The starting design is a minibinder of 82 residues that lays three helices against a mostly helical surface of a GTP pyrophosphokinase from Clostridiaceae.

Target sequence: MEKEFFFSLPFFERALTLATIKHAGQVDKGGRPYIMHVIRVMQGVEDDDEKIIALLHDLIEDTDFTLDDLKEYEFLDEIIDGVSLLTRDPEAGYMKYIENLSNNKKARNVKLSDLKDNQDHTRLKNPMTEEGQIRLEKYRAAEAYIRKIIKKEEKDKDKIGGKNE

Starting binder sequence: MSEEFLEELVEKIPEVIKALKSSSDPSERAILLAKLRLLLRLLFKFLSGGSGGFEEFDPDDFDGDDERFNEEDAEEFLRMVA

Predicted starting complex, target first:
Amino acid sequence: MEKEFFFSLPFFERALTLATIKHAGQVDKGGRPYIMHVIRVMQGVEDDDEKIIALLHDLIEDTDFTLDDLKEYEFLDEIIDGVSLLTRDPEAGYMKYIENLSNNKKARNVKLSDLKDNQDHTRLKNPMTEEGQIRLEKYRAAEAYIRKIIKKEEKDKDKIGGKNE
Amino acid sequence: MSEEFLEELVEKIPEVIKALKSSSDPSERAILLAKLRLLLRLLFKFLSGGSGGFEEFDPDDFDGDDERFNEEDAEEFLRMVA
Repeated sequence: MEKEFFFSLPFFERALTLATIKHAGQVDKGGRPYIMHVIRVMQGVEDDDEKIIALLHDLIEDTDFTLDDLKEYEFLDEIIDGVSLLTRDPEAGYMKYIENLSNNKKARNVKLSDLKDNQDHTRLKNPMTEEGQIRLEKYRAAEAYIRKIIKKEEKDKDKIGGKNE
Repeated sequence: MSEEFLEELVEKIPEVIKALKSSSDPSERAILLAKLRLLLRLLFKFLSGGSGGFEEFDPDDFDGDDERFNEEDAEEFLRMVA
């Protein structure tokens, strides 16, 4: 019954509604509503599917929501795959997680927006603690890796345009 | 409309949900459901406009007859998330 209400919504509105409700009452490190982080990440991407992935990207990690729930709400496989890639695998290291998602154009664009927002909020809380510095260095390394992959793909497209294979 | 307004908007949704959970008075519940419906319609309109901006809100853009998300839908939604 409640699923029938969600099925009446276009995917963007469906994702926004789910995120608003599931993150309700959650706060970021600065005490601000967590949903605002999610909205800023969504606003930092241009593609419609990327916006939907961004709205959903922390549901699995930060709420009781599961990948099976996303299937039950009828989100398309491409959206579910992006959210899955953006959810940490606890058995993998952070940079392996970044490497894996970097192979998916939509997931990596969402992650770039997420990294930008996370760096801003770390500064707003701004005790220059050793923990905060380590976290910022991790974010910068992830961002640099993703940008390197994008740049490599751009160079490879230029080579393919001139390639004789 | 500013990021501060959007933040106030998203903070009011949990407050209204909490008030609905504790209310049994039909008149009070009707007011709270209408408020929740308005908050969600504002949120959808503000964010689905496509520019990614915090555009100035214009009350004349609202239409009280949006049948896609009515008061009964809001009430059902609240039961689901309780």

The structures and binding effects described here may be plausible, but all are computed rather than measured.

Binder helix 1 runs along target T20, A24, P33, I35, M36 and I39, with salt bridges from binder E3 to target R40 and binder E7 to target R32. Helix 2 covers the patch around target L16. Helix 3 and the loop before it reach target F5, F6 and I21. Each trial edits the template, meaning the best design so far.

## Trial 1: F54V

Binder F54 sits in a loop, with no lasting target contact. F54V is predicted to be neutral. Valine makes no steady contact either, which probably explains the indifference. The starting design remains the template.

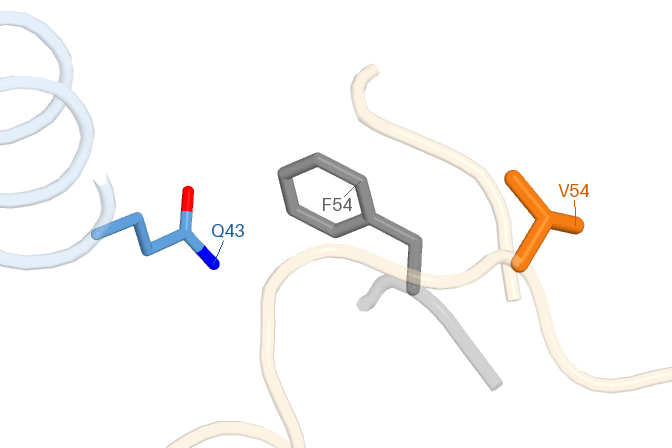
F54V near target Q43, with the old side chain in gray, the new one in orange and the target in blue. Only one of the repeated predictions is pictured each time, with dashes for its possible hydrogen bonds; the text goes by what most predictions agree on, which may be fewer bonds.

## Trial 2: F44I, M80V

Binder F44 in helix 2 rests against target E13, L16 and T17, while M80 in helix 3 meets target E2 and F6. The pair outperforms the template in silico and is carried forward.

I44 keeps only target E13, and V80 has no steady partner. The binder shifts, bringing P14 onto target G25 and L40 onto target F5 and T20. Smaller side chains may let the helices settle better, though neither edit is isolated.

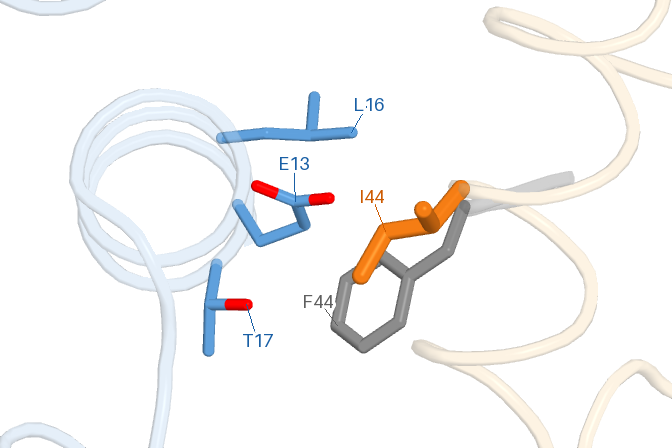
F44I beside target E13, L16 and T17.

## Trial 3: R37H

In helix 2, binder R37 leans on target F5. The calculation is indifferent to R37H, and the template stays.

As the pose shifts, H37 and L40 let go of target F5, but D73 picks it up, and E76 reaches target K3 and the backbone of target E4. These gains and losses may cancel.

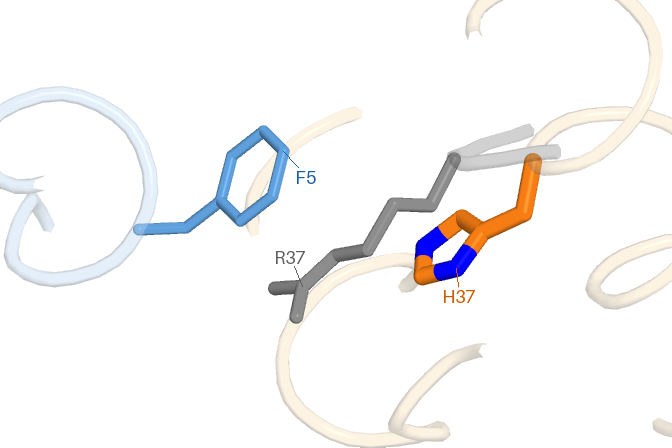
R37H with target F5.

## Trial 4: V10Y, L36V, I44V

Binder V10 in helix 1 nestles among target P33, I35 and M36. In helix 2, L36 has no regular partner and I44 touches target E13. This combination is strongly disfavored by the calculation and is dropped.

No reliable placement emerges, so new contacts cannot be read. Tyrosine may be too bulky for the valine's site, but the other edits could contribute.

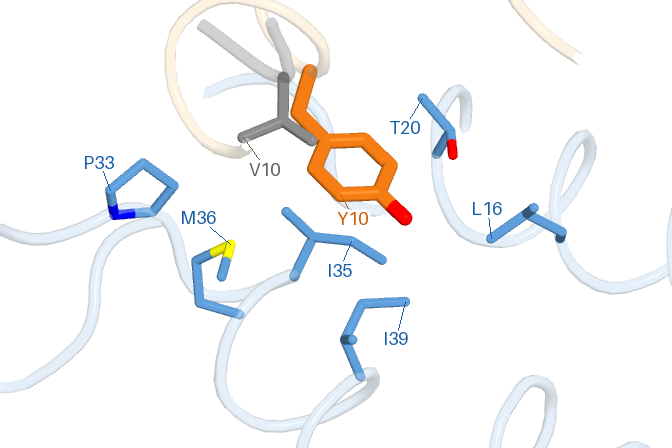
V10Y among target L16, T20, P33, I35, M36 and I39.

## Trial 5: V10N, P14D, R29S, L40F

In helix 1, binder V10 contacts target P33, I35 and M36, and P14 meets target A24 and G25. In helix 2, R29 has no steady contact, while L40 covers target F5, T17 and T20. The edits are predicted to weaken binding greatly, so the template stands.

The binder's position becomes uncertain. Polar asparagine on a nonpolar patch and crowding by phenylalanine are both possible causes.

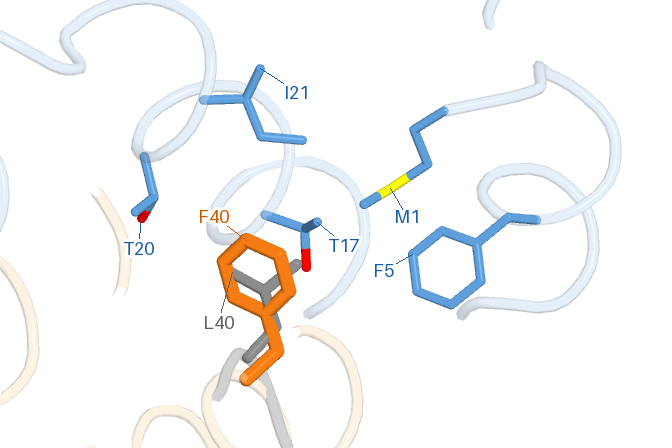
L40F with target M1, F5, T17, T20 and I21.

## Trial 6: I44V, G50Q

Binder I44 touches target E13, and loop residue G50 has no stable partner. The variant underperforms in silico and is set aside.

V44 touches target E13 and L16, while Q50 stays unengaged. The pose moves, separating V10 from target P33 and L40 from target T20. Those losses may outweigh the local gain.

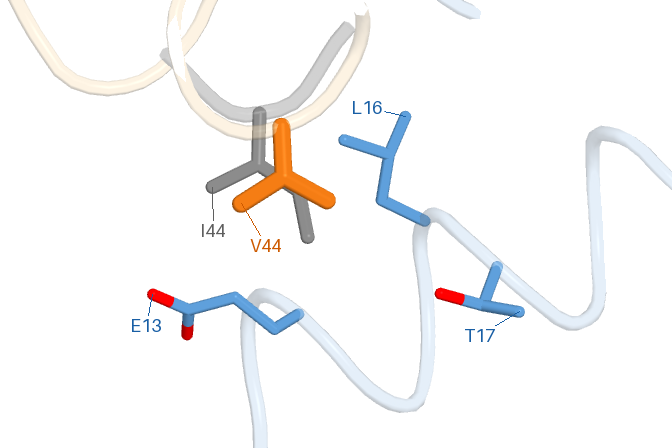
I44V beside target E13, L16 and T17.

## Trial 7: E11R, R37S, L47Y

Binder E11 in helix 1 lies on target P33. In helix 2, R37 meets target F5, and L47 meets target L16 and I39. The modelled interface deteriorates, and none of the edits is kept.

R11 retains its contact but brings positive charge near target R32, and S37 loses its partner. Y47 adds target F12, M42 and Q43. The shifted binder gains loop contacts, including a salt bridge from R68 to target E13, yet L40 loses target F5, T17 and T20. The tyrosine may prop helix 2 away from that surface.

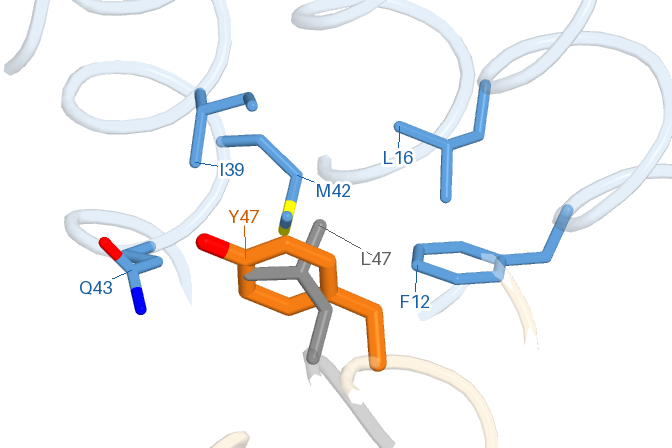
L47Y among target F12, L16, I39, M42 and Q43.

## Trial 8: P14D

Binder P14 in helix 1 faces target loop residues A24 and G25. On its own, P14D is predicted to be beneficial, and it enters the template.

D14 keeps target A24, and a shift brings I17 there too, while E11 leaves target P33 and L40 leaves target F5. Proline disrupts helical hydrogen bonding, so its removal may let helix 1 sit more comfortably. The large loss in trial 5 thus probably depends on the accompanying edits.

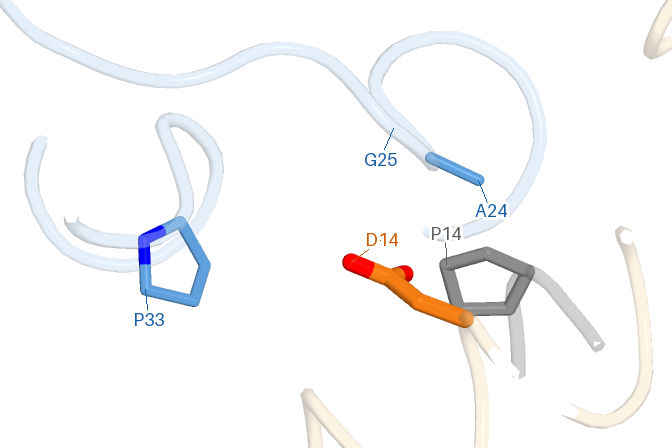
P14D near target A24, G25 and P33.

## Trial 9: M1G, L47A, F77L

Binder M1, at the chain's tip, has no steady contact. L47 touches target L16 and I39, and F77 in helix 3 touches target I21. The calculation favors this variant, which becomes the template.

G1 stays free, A47 only grazes target L16, M42 and Q43, and L77 lies against target F5. Less bulk may ease the fit of helices 2 and 3, but the credit cannot be divided.

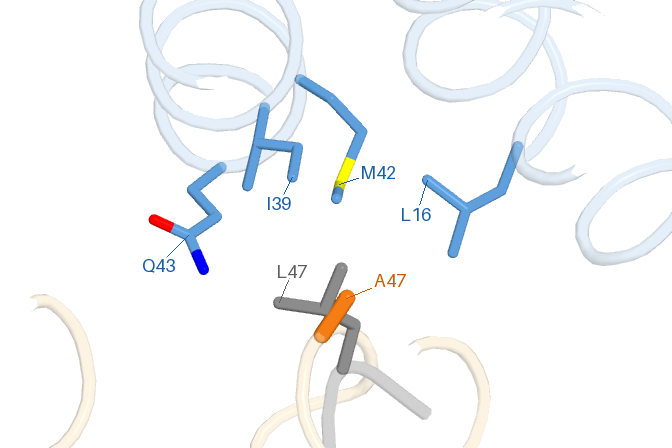
L47A with target L16, I39, M42 and Q43.

## Trial 10: N70T

Binder N70, in the loop before helix 3, makes no persistent contact. N70T leaves predicted binding about the same and is not adopted. Threonine also finds no partner, so this side chain probably matters little.

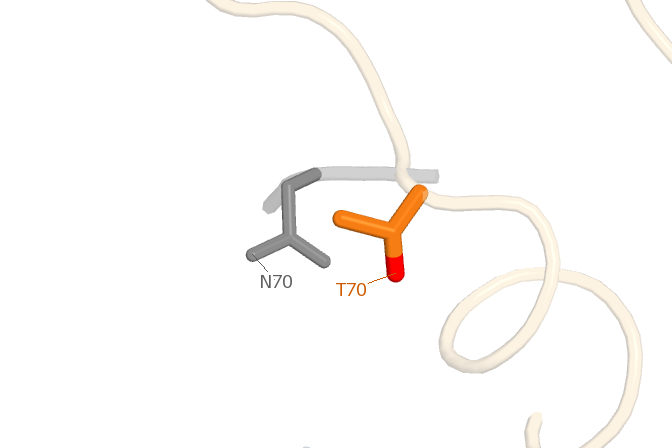
N70T, with no target residue near enough to draw.

## Trial 11: L6F, I13V, D73E

In helix 1, binder L6 touches target M36 and I13 touches target T20. D73 in helix 3 meets target F5. Together the edits are predicted to be deleterious, leaving the template as it is.

Binder F6 adds target I39 and E73 keeps target F5, but V13 scarcely reaches target T20. Although L40 and I44 gain contacts, L43 loses target L16. Looser packing around target L16 and T20 may be the cost.

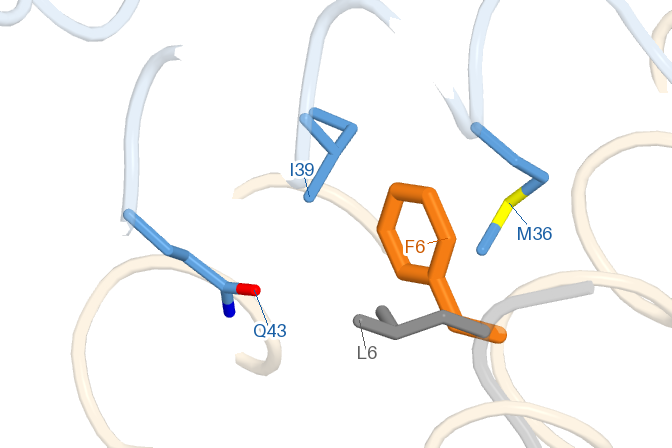
L6F beside target M36, I39 and Q43.

## Trial 12: V10A, R37H, S48Q, R79K

Binder V10 contacts target P33 and I35. In helix 2, R37 now lacks a partner and S48 meets target F12, while R79 in helix 3 brushes target E2. The set is predicted to strengthen binding, and all four edits are carried forward.

A10 keeps target P33, H37 reaches target F5, Q48 stays on target F12, and K79 is free. E7 packs against target R32, E11 regains target P33, and D14 hydrogen bonds to the backbone of target G25. Alanine may let helix 1 approach these loops more closely, though it is not tested alone. R37H by itself is predicted neutral on an earlier template.

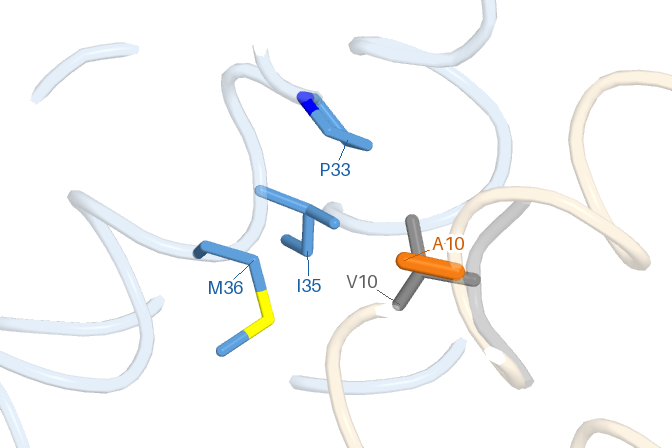
V10A with target P33, I35 and M36.

## Trial 13: E7K, A10E, A47Q, L77W

Binder E7 lies against target R32, P33 and M36, and A10 against target P33. The backbone of A47 hydrogen bonds to target Q43, and L77 covers target F5 and F6. In silico the variant underperforms by a wide margin, and it is discarded.

There is no dependable pose to inspect. Lysine might repel target R32, and the other edits put larger side chains where smaller ones have been adopted.

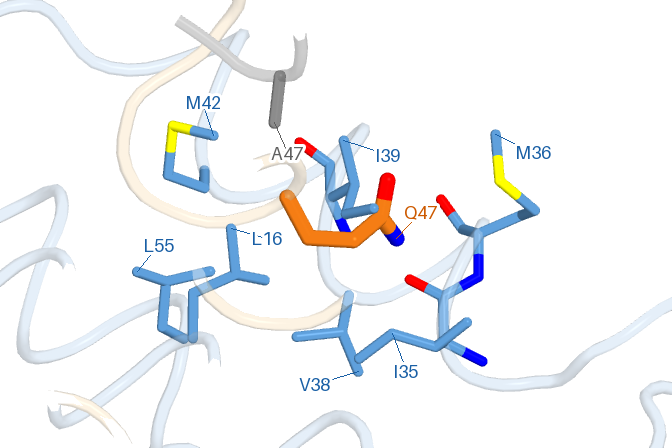
A47Q, with the variant laid onto the template's pose, near target L16, I35, M36, I39 and M42.

## Trial 14: E11R, K18A

In helix 1, binder E11 touches target P33, while K18 has no consistent partner. The modelled interface neither improves nor deteriorates, so the template is unchanged.

R11 still touches target P33 and A18 remains free. The contact at position 11 probably relies more on side-chain carbons than on charge.

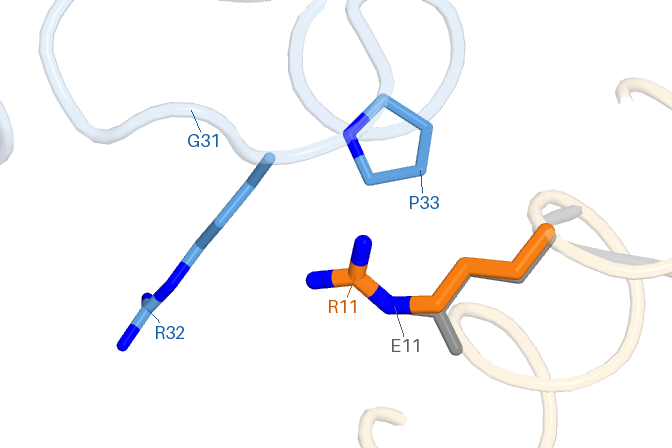
E11R near target G31, R32 and P33.

## Trial 15: L43A

Binder L43 in helix 2 spans target L16, T20 and I39. L43A is disfavored by the calculation, and leucine stays.

Alanine only skims target L16, and A47 loses its hydrogen bond to target Q43. L6 gains target I39 and E7 forms a salt bridge with target R32, but these apparently cannot replace the leucine's nonpolar packing.

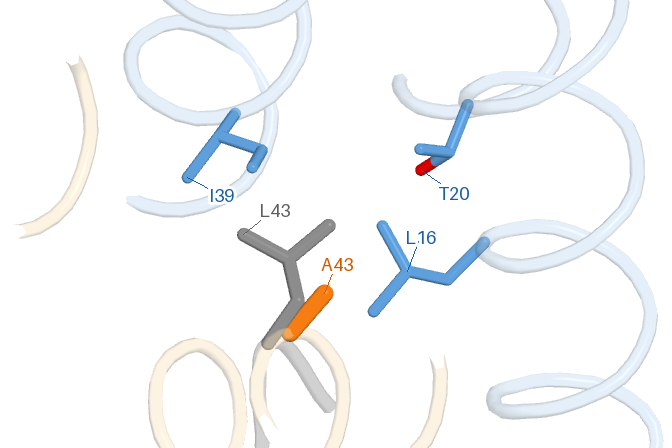
L43A facing target L16, T20 and I39.

## Trial 16: E3Y, L40F, F69L, E72Q

Binder E3 forms a salt bridge with target R40, and L40 covers target T17, T20 and I21. Loop residue F69 touches target F5, while E72 in helix 3 is unengaged. The modelled interface deteriorates sharply, and the template is retained.

Y3 trades the salt bridge for packing against target R40 and Q43, with a hydrogen bond to the latter. F40 keeps the leucine's partners, L69 loses target F5, and Q72 grazes target E4. H37 also leaves target F5, L43 leaves target I39, and the bond from D14 to target G25 disappears. Several losses probably add up.

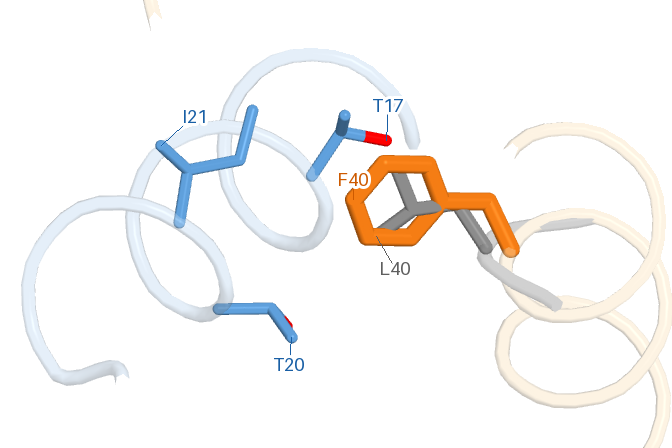
L40F against target T17, T20 and I21.

## Trial 17: D14S, F69I

Binder D14 touches target A24 and bonds to the backbone of target G25, while F69 rests on target F5. The pair is predicted to weaken binding and is not kept.

S14 preserves the hydrogen bond but not the packing, and I69 loses target F5. Despite gains at E3 and Q48, E7 leaves target R32, L43 leaves target I39, and A47 loses its bond to target Q43. The missing aromatic contact is one plausible cause.

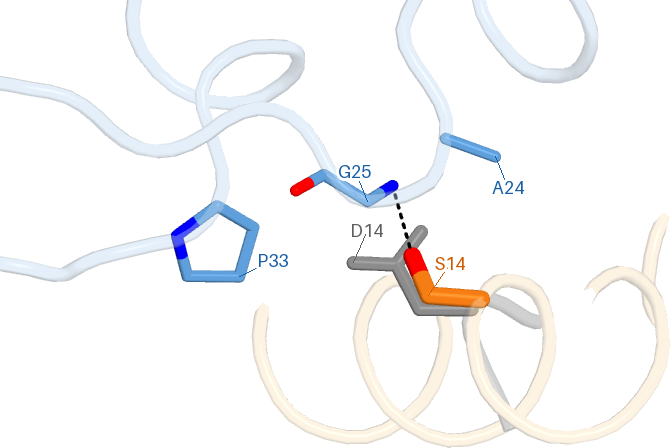
D14S near target A24, G25 and P33.

## Trial 18: L43A, E55M, F69L

Binder L43 contacts target L16, T20 and I39. In the loop, E55 has no steady partner and F69 meets target F5. The combination is predicted to be highly deleterious and is dropped.

A43 hardly reaches target L16, and neither M55 nor L69 holds a contact. Helix 3 loses packing against target F6 and I21. The loss exceeds that of L43A alone, suggesting an added cost from the loop edits, more likely F69L.

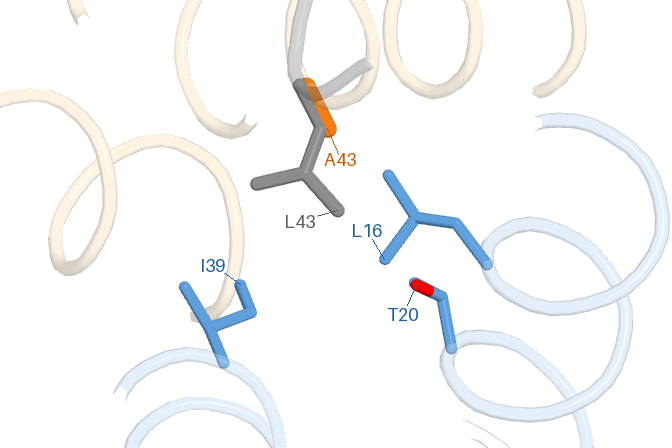
L43A with target L16, T20 and I39.

## What the target wants

The best design is the template from trial 12, which far outperforms the start in silico and has a confidently predicted interface. It carries M1G, V10A, P14D, R37H, F44I, L47A, S48Q, F77L, R79K and M80V.

Final binder sequence: GSEEFLEELAEKIDEVIKALKSSSDPSERAILLAKLHLLLRLLIKFAQGGSGGFEEFDPDDFDGDDERFNEEDAEELLKVVA

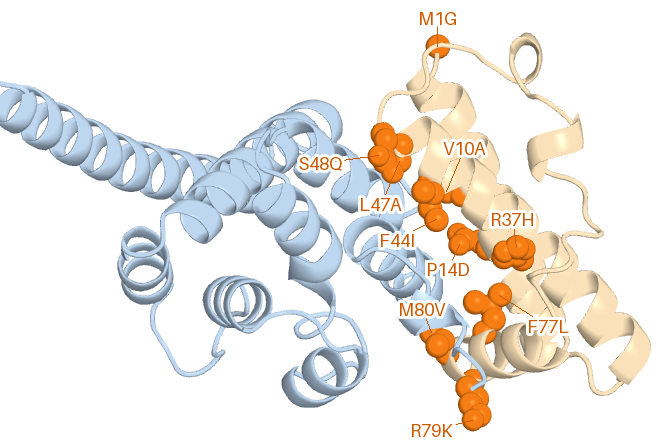
The final complex, with the target in pale blue, the binder in pale orange and side chains that differ from the start as orange spheres.

The predictions favor an aliphatic core over target L16, T17, T20, I21 and I39, supplied by binder I13, I17, L40, L43 and I44. Leucine at 43 has the most direct support. Along helix 1, they favor aspartate over proline at 14, facing target A24 and G25, and the best design keeps acidic E3 opposite target R40.

Grouped edits suggest further preferences: alanine at binder positions 10 and 47, aromatic F69 against target F5, and modest nonpolar side chains at 77 and 80, around target F5, F6 and I21. Loop positions 54 and 70 tolerate the edits tried.

The predictions disfavor cutting binder L43 back to alanine. With less certainty about individual causes, they also disfavor bulky or polar residues at 10 and 47, phenylalanine at 40, valine at 13 or 44, replacing the glutamates at 3 and 7, and removing the ring at 69.